# Side chains at a nanobody interface with a Ruminococcus transcriptional regulator

The target is a Ruminococcus transcriptional regulator, possibly a single domain of it: MVRLKELNPEPIRQCTIIKQKGRCSPVEVESLEVEWIAVLDRFNKLNARYKVEGLPRPEFMLLHLIAKSPSGAVKISELAAALEVTTPAVSKLLKSLEEKCAVSRVSDITDRRITYITMTKAGRQLYDRALQARRRIGLSVMERIGEQAYKQLFEQMQILYQAFEDALTDQDSDI

The starting binder is a nanobody, numbered sequentially along its chain: DVQLQASGGGSVQAGGSLRLSCVASQNIDEFFWMGWYRQVPGSQRERVALIAGTSTNYAGSVEGRFTISRDNAKNSIYLQMNNLKPEDSAVYYCRAKDFWDYWGQGTQVTVSS

Folding the sequences together gives this model.
Amino acid sequence: MVRLKELNPEPIRQCTIIKQKGRCSPVEVESLEVEWIAVLDRFNKLNARYKVEGLPRPEFMLLHLIAKSPSGAVKISELAAALEVTTPAVSKLLKSLEEKCAVSRVSDITDRRITYITMTKAGRQLYDRALQARRRIGLSVMERIGEQAYKQLFEQMQILYQAFEDALTDQDSDI
Amino acid sequence: DVQLQASGGGSVQAGGSLRLSCVASQNIDEFFWMGWYRQVPGSQRERVALIAGTSTNYAGSVEGRFTISRDNAKNSIYLQMNNLKPEDSAVYYCRAKDFWDYWGQGTQVTVSS
Repeated sequence: MVRLKELNPEPIRQCTIIKQKGRCSPVEVESLEVEWIAVLDRFNKLNARYKVEGLPRPEFMLLHLIAKSPSGAVKISELAAALEVTTPAVSKLLKSLEEKCAVSRVSDITDRRITYITMTKAGRQLYDRALQARRRIGLSVMERIGEQAYKQLFEQMQILYQAFEDALTDQDSDI
Repeated sequence: DVQLQASGGGSVQAGGSLRLSCVASQNIDEFFWMGWYRQVPGSQRERVALIAGTSTNYAGSVEGRFTISRDNAKNSIYLQMNNLKPEDSAVYYCRAKDFWDYWGQGTQVTVSS
């Protein structure tokens, strides 16, 4: 309680006033970055609130990765790598999908420590409904903002992601 | 299984040009993006150029000298490298990304002074 009051003695704006000769101020850059983070957070909350066909986005993505695999069977480690999350996080998603009867575990014949994940018939039906519903939403969004603007936004977001990843990787190496 | 095959490397004198090619085993419109990376022994791989749809991005060290392009009909991307410098010597790797990350074998580029 007292430490929170002591941690807020000086607004960042005073540092910006000292640098008045520059056209681009740290306050302007800091404000844009905070607003960008807020936009991303709002999209995350939107996705969490709205579950297409009762299937949260992370569970949908997991089924999608299985559906796109050549064999229809995917190791937990491969799902974790593709989703860029930990194996415990994948296991939690799998538990939820198993409760929906959407996936099954199959042990490797030669090494029982290896577990493959496959989609059940019920899982395929759920995935297909969710995919169709997401495609309809995507088309509706594209109609509202324009096809070219939608495609360009996607392209710029891929480049932006790589710029963020590069910047974060450089800071991690410096630390 | 996605396969990326890079080619077109070789030896050139400083100031010379090379054109790298990378052929994918699937329709490249299915990737979120593709690109070129390079690595010298003992260093991390570094980004050279990316292409996402019609949008391109370059490392500062190669901007203005290198051009990335794509040919969807041939499932290929290219890297035109002009005004090559000795510091451009590296193994060049093709990379593609969808939900998974795919890397080609690499092709050696050597620029002698």

All structures and outcomes here are computed predictions of interface quality, untested by experiment.

## Step 1: Gly53 to Asp

Changing the binder's Gly53, in CDR2, to Asp is predicted to destabilize the complex severely. Glycine only grazes the target's Glu155, and with Asp the model finds no reliable binding arrangement. Repulsion between two acids is one possible cause, lack of room another. The starting design is kept.

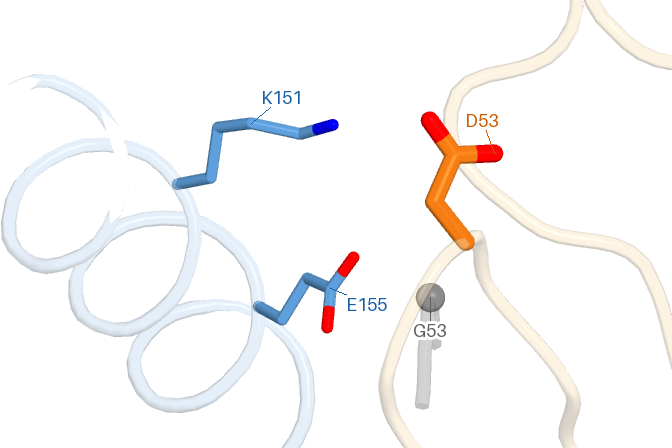
Gly53 to Asp near the target's Lys151 and Glu155, with the old side chain gray, the new one orange and target residues blue. The close-ups each come from a single predicted structure, whose polar contacts are dashed; a bond that most other predictions lack is treated as absent in the text.

## Step 2: Gly53 to Lys

With Lys at the same position, computed binding falls far below that of the starting design. A positive charge might seem a good partner for the target's Glu155, yet again no convincing complex emerges. Since both charges fail, the site may need glycine's small size or backbone freedom. Gly53 stays.

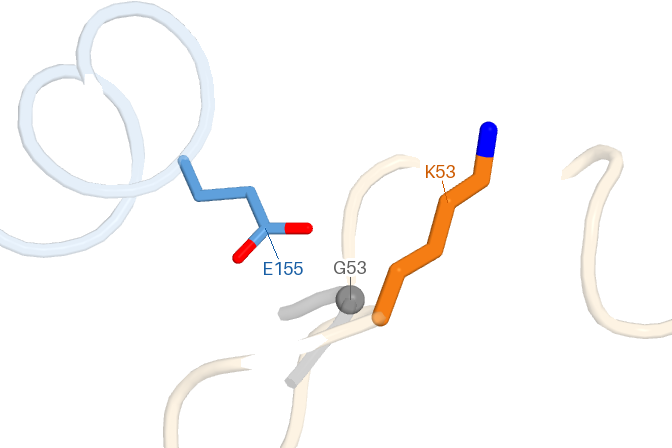
Gly53 to Lys, shown with the target's Glu155.

## Step 3: Asn57 to Tyr

Replacing Asn57 in CDR2 with Tyr is expected to help. Asn rests against the target's Ile159 alone, whereas Tyr also reaches Gln162 and Ala163, and both touches and hydrogen-bonds to Asp166. The ring probably suits this helix because it can cover nonpolar surface while carrying a hydroxyl out to the acid.

The binder's framework residue Arg47 also gains a salt bridge to the target's Glu165, along with packing and a hydrogen bond to Gln162. In exchange, the binder's Phe32, Trp33 and Ala52 lose contact with the target's Gln158, Gln162 and Glu155, respectively. The Tyr57 variant becomes the best design so far.

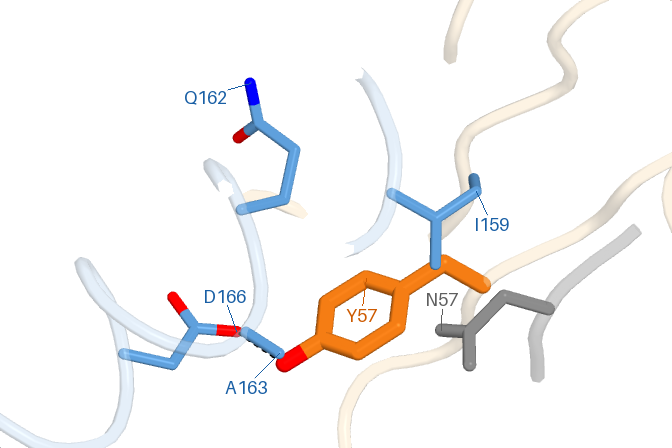
Asn57 to Tyr beside the target's Ile159, Gln162, Ala163 and Asp166.

## Step 4: Trp33 to Leu

Substituting Leu for Trp33 in CDR1 makes the nanobody less likely to bind, by the model. Trp lies against the target's Gln158, while Leu only brushes Gln158 and Gln162, suggesting that the broad ring is needed to span the gap. The binder's Ser55 also loses the target's Ile159, although its Phe99 picks up Leu65. Trp33 is retained.

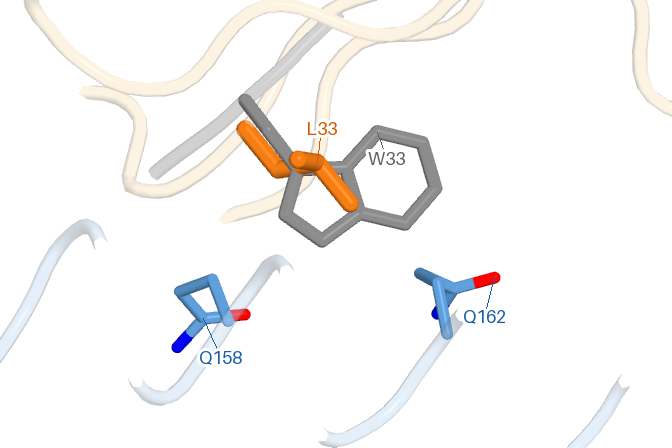
Trp33 to Leu, with the target's Gln158 and Gln162.

## Step 5: Thr54 to Ser

Computed binding is essentially unchanged when Thr54 in CDR2 becomes Ser. Both residues make only slight contact with the target's Glu155, so the methyl group that distinguishes them seems to contribute little. Thr54 remains.

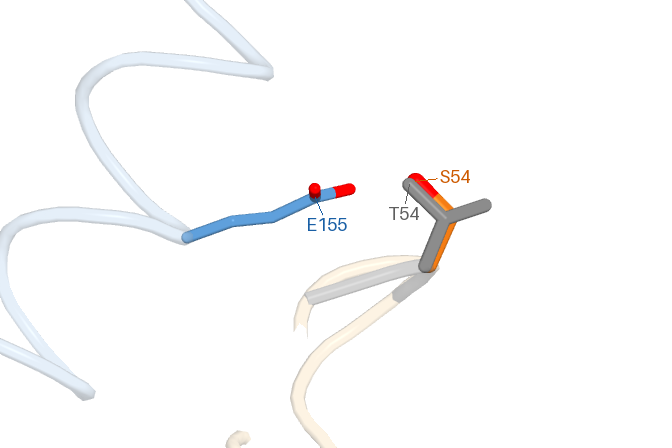
Thr54 to Ser next to the target's Glu155.

## Step 6: Ala52 to Ile

Putting Ile in place of Ala52 in CDR2 is predicted to make little difference. Ala touches the target's Gln158, and Ile extends this to Glu155 and Ile159. Elsewhere the binder's Phe99 gains the target's Leu65, but its Trp33 loses Gln158, so the gains may be offset. Ala52 is kept.

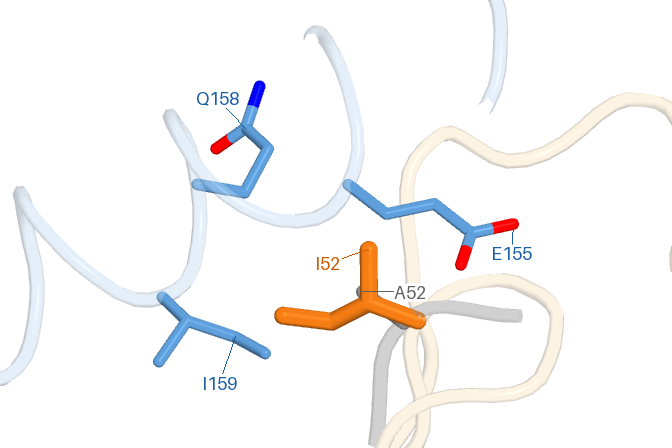
Ala52 to Ile among the target's Glu155, Gln158 and Ile159.

## Step 7: Ala52 to Glu

Glu at position 52 is expected to hurt badly. Where Ala sits against the target's Gln158, the Glu variant yields no trustworthy docked structure. Ile fits here, so size alone is an unlikely explanation. More plausibly, a carboxylate is costly to bury close to the target's Glu155. The substitution is dropped.

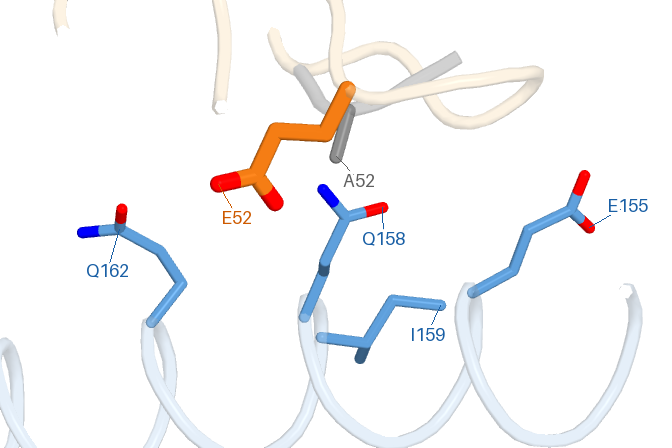
Ala52 to Glu, with the target's Glu155, Gln158, Ile159 and Gln162.

## Step 8: Thr56 to Asp

Exchanging Thr56 in CDR2 for Asp leaves predicted binding about level. Either residue just skims the target's Ile159, and this peripheral placement may be why a charge is tolerated. The binder's Leu50 gains contact with Ile159, while its Trp100 loses the target's Ser69. The design keeps Thr56.

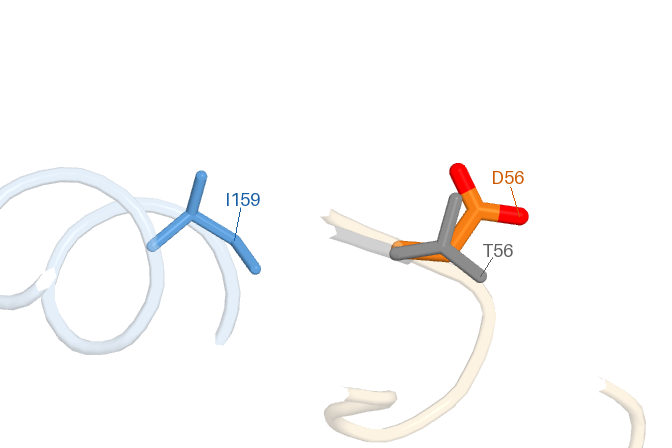
Thr56 to Asp near the target's Ile159.

## Step 9: Ala52 to Lys

The variant with Lys replacing Ala52 is predicted to bind worse than the best design so far. Lys gives up the target's Gln158 and lies against Phe154 and Glu155, without forming a salt bridge. It does less harm than Glu, which fits the nearby negative charge, but the site appears to prefer nonpolar residues. Ala52 stays.

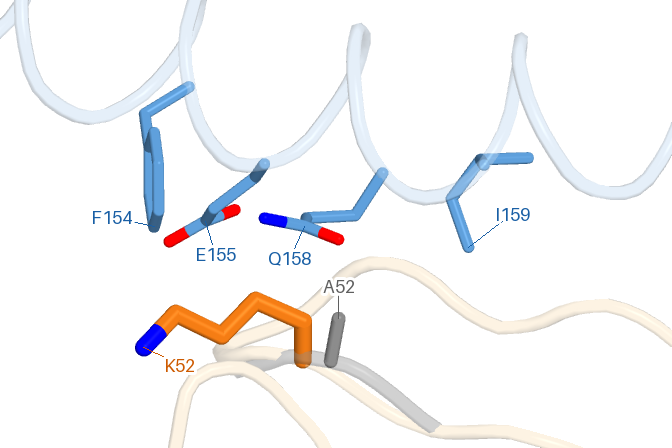
Ala52 to Lys, with the target's Phe154, Glu155, Gln158 and Ile159.

## Step 10: Leu50 to Asn

Changing Leu50 in CDR2 to Asn is expected neither to help nor to hurt. Both side chains contact the target's Gln162, and the binder's Phe99 adds a contact with the target's Leu65. Leu and Asn are broadly similar in shape, so polarity seems to matter little here. Asn is not adopted.

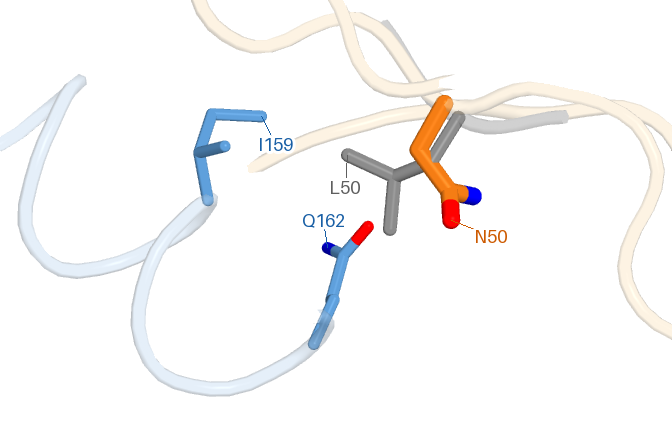
Leu50 to Asn beside the target's Ile159 and Gln162.

## Step 11: Ala52 to Gly

When Ala52 is trimmed to Gly, computed binding goes down sharply. The contact with the target's Gln158 disappears, leaving only a faint touch on Glu155. A new hydrogen bond from the backbone of the binder's Gly53 to Glu155 does not compensate. The methyl of Ala probably fills a space, steadies the loop, or both, and it is retained.

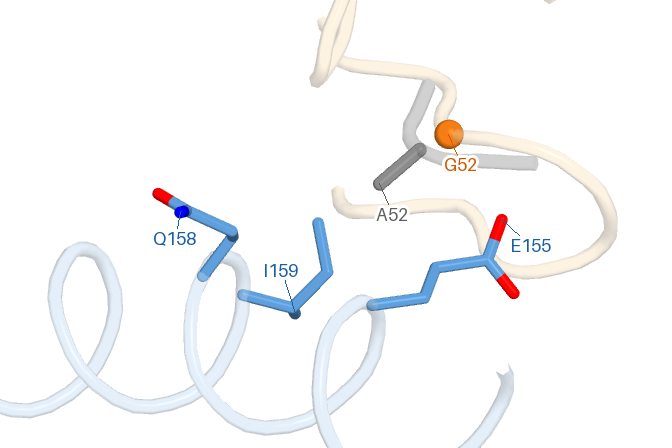
Ala52 to Gly, with the target's Glu155, Gln158 and Ile159.

## Step 12: Ala52 to Pro

With Pro at position 52, the nanobody is about as likely to bind as with Ala, by the model. Pro keeps the target's Gln158 and adds Ile159, which the binder's Ser55 loses. Ala, Ile and Pro all supply uncharged carbon against Gln158, which may be what sets them apart from Gly, Glu and Lys. Ala52 carries forward.

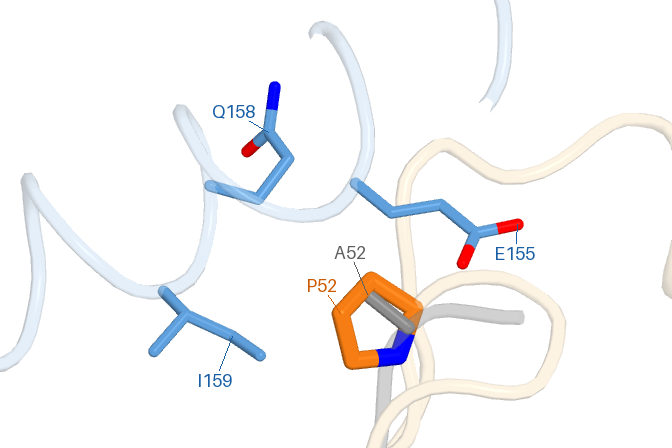
Ala52 to Pro facing the target's Glu155, Gln158 and Ile159.

## Step 13: Tyr57 to Lys

Replacing Tyr57 with Lys is predicted to destabilize the complex. Lys holds on to the target's Ile159 but loses Gln162, Ala163 and Asp166, including the hydrogen bond. New contacts from the binder's Leu50 to Ile159 and its Ala52 to the target's Glu155 do not make up the difference. A flexible chain seems a poor stand-in for the ring, even with a charge that could pair with Asp166. Tyr57 is kept.

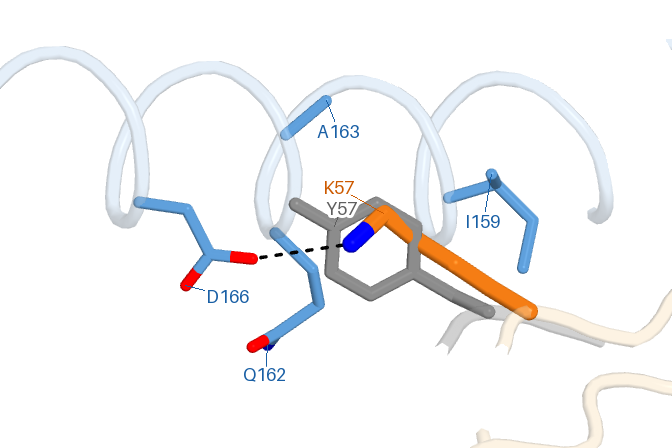
Tyr57 to Lys along the target's Ile159, Gln162, Ala163 and Asp166.

## Step 14: Phe99 to His

Computed binding holds steady when Phe99 in CDR3 becomes His. Both rings lie against the target's Met61 and His64, in a different helical stretch from the one CDR2 faces. The more polar ring apparently serves just as well, and Phe99 remains for now.

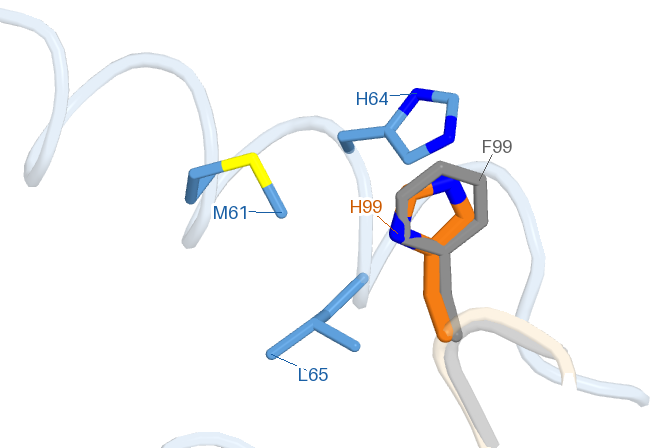
Phe99 to His, with the target's Met61, His64 and Leu65.

## Step 15: Leu50 to Trp

Enlarging Leu50 to Trp is expected to hurt. Trp still touches the target's Gln162, but the binder's Arg47 and Tyr57 both lose their packing against that residue. The bulky ring likely crowds its neighbors away from the helix. The design keeps Leu50.

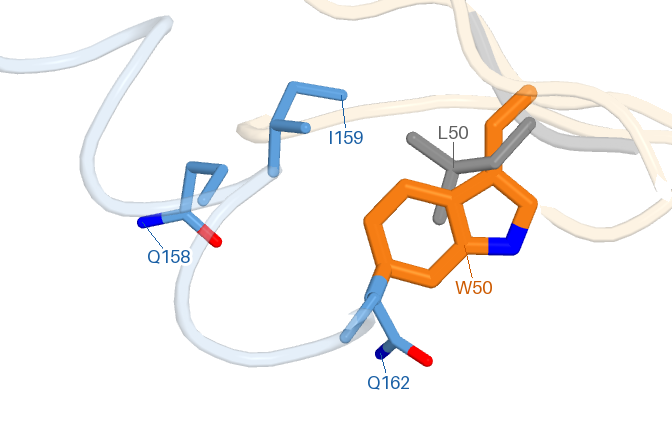
Leu50 to Trp near the target's Gln158, Ile159 and Gln162.

## Step 16: Leu50 to Val

With Val in place of Leu50, the nanobody is predicted to bind better. Val touches the target's Gln162 just as Leu does, so the contacts do not explain the gain. A size preference would fit the series, with Trp too large, Leu and Asn acceptable, and the shorter Val leaving its neighbors more room. Val50 joins Tyr57 in the best design so far.

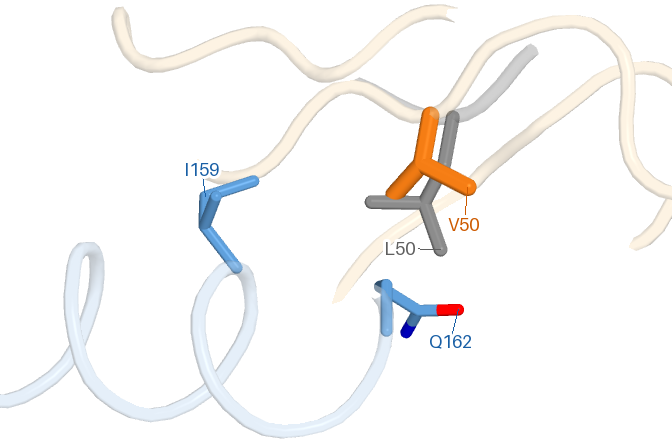
Leu50 to Val beside the target's Ile159 and Gln162.

## Step 17: Phe99 to Val

Computed binding goes up when Phe99 is replaced by Val. The side chain leaves the target's Met61, keeps His64, and adds Leu65 and Lys68. The binder's framework residue Asp1 also comes to rest on the target's Pro70. A compact, branched residue may let CDR3 settle more snugly than either the Phe or His ring allows. Val99 is carried forward.

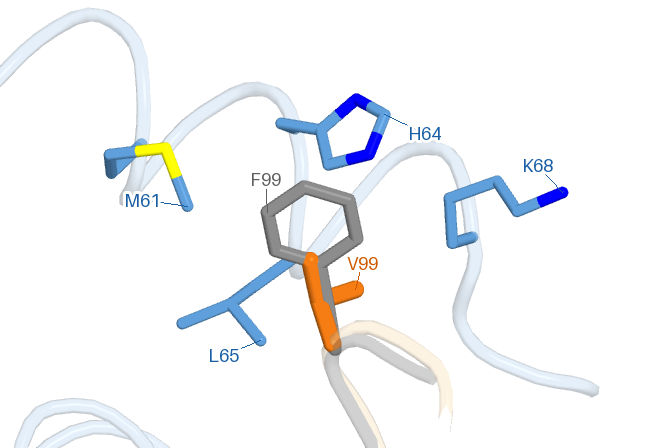
Phe99 to Val among the target's Met61, His64, Leu65 and Lys68.

## Step 18: Tyr57 to Gly

Reducing Tyr57 to Gly makes binding far less likely, by the model. The contacts with the target's Gln162, Ala163 and Asp166 vanish, hydrogen bond included, and Ile159 is scarcely reached. Together with Asn and Lys, this suggests that the position rewards broad coverage of the helix. Tyr57 stays.

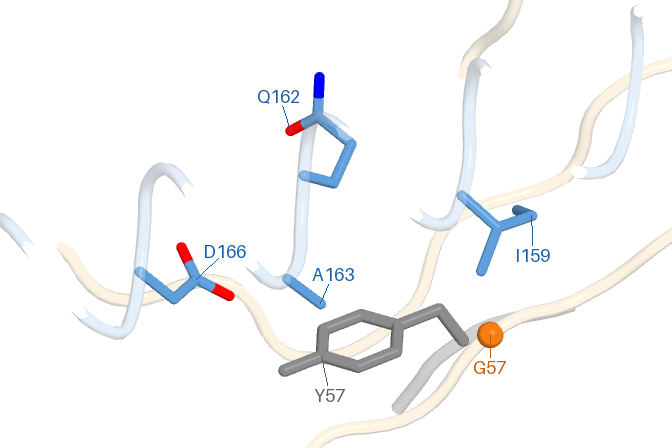
Tyr57 to Gly, with the target's Ile159, Gln162, Ala163 and Asp166.

## The best design overall

The best design combines Asn57 to Tyr, Leu50 to Val and Phe99 to Val. It is predicted to bind far better than the starting nanobody, and the model is confident in its interface.

Its sequence is: DVQLQASGGGSVQAGGSLRLSCVASQNIDEFFWMGWYRQVPGSQRERVAVIAGTSTYYAGSVEGRFTISRDNAKNSIYLQMNNLKPEDSAVYYCRAKDVWDYWGQGTQVTVSS

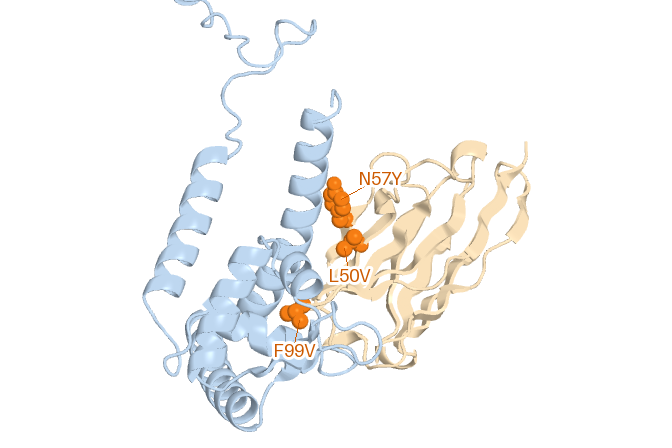
The whole final complex, with the target pale blue, the binder pale orange and the side chains that differ from the start as orange spheres.

## What this target wants from a binder

Along the target helix from Phe154 to Asp166, the predictions favor large aromatics at the binder's positions 57 and 33. Tyr57 covers Ile159, Gln162 and Ala163 and hydrogen-bonds to Asp166, while Trp33 lies on Gln158. Position 50 does best with a compact Val, position 52 with a nonpolar side chain such as Ala, Ile or Pro, and position 53 with Gly. The binder's Arg47 forms salt bridges to the target's Glu165 and Asp166, and its Ser55 hydrogen-bonds to Glu155 and Gln156, although neither was varied.

On the target's second patch, the predictions favor the binder's Val99 against His64, Leu65 and Lys68. Beside it, the untested Trp100 hydrogen-bonds to the backbone of Leu65 and spreads across the target's Lys68, Ser69, Val74, Glu78 and Ala82.

The substitutions to avoid, by the model, are charges at the binder's positions 52 and 53, Gly at 52, a bulky ring at 50, and loss of the ring at 33 or 57. Ser54 and Asp56 are tolerated but bring no predicted gain.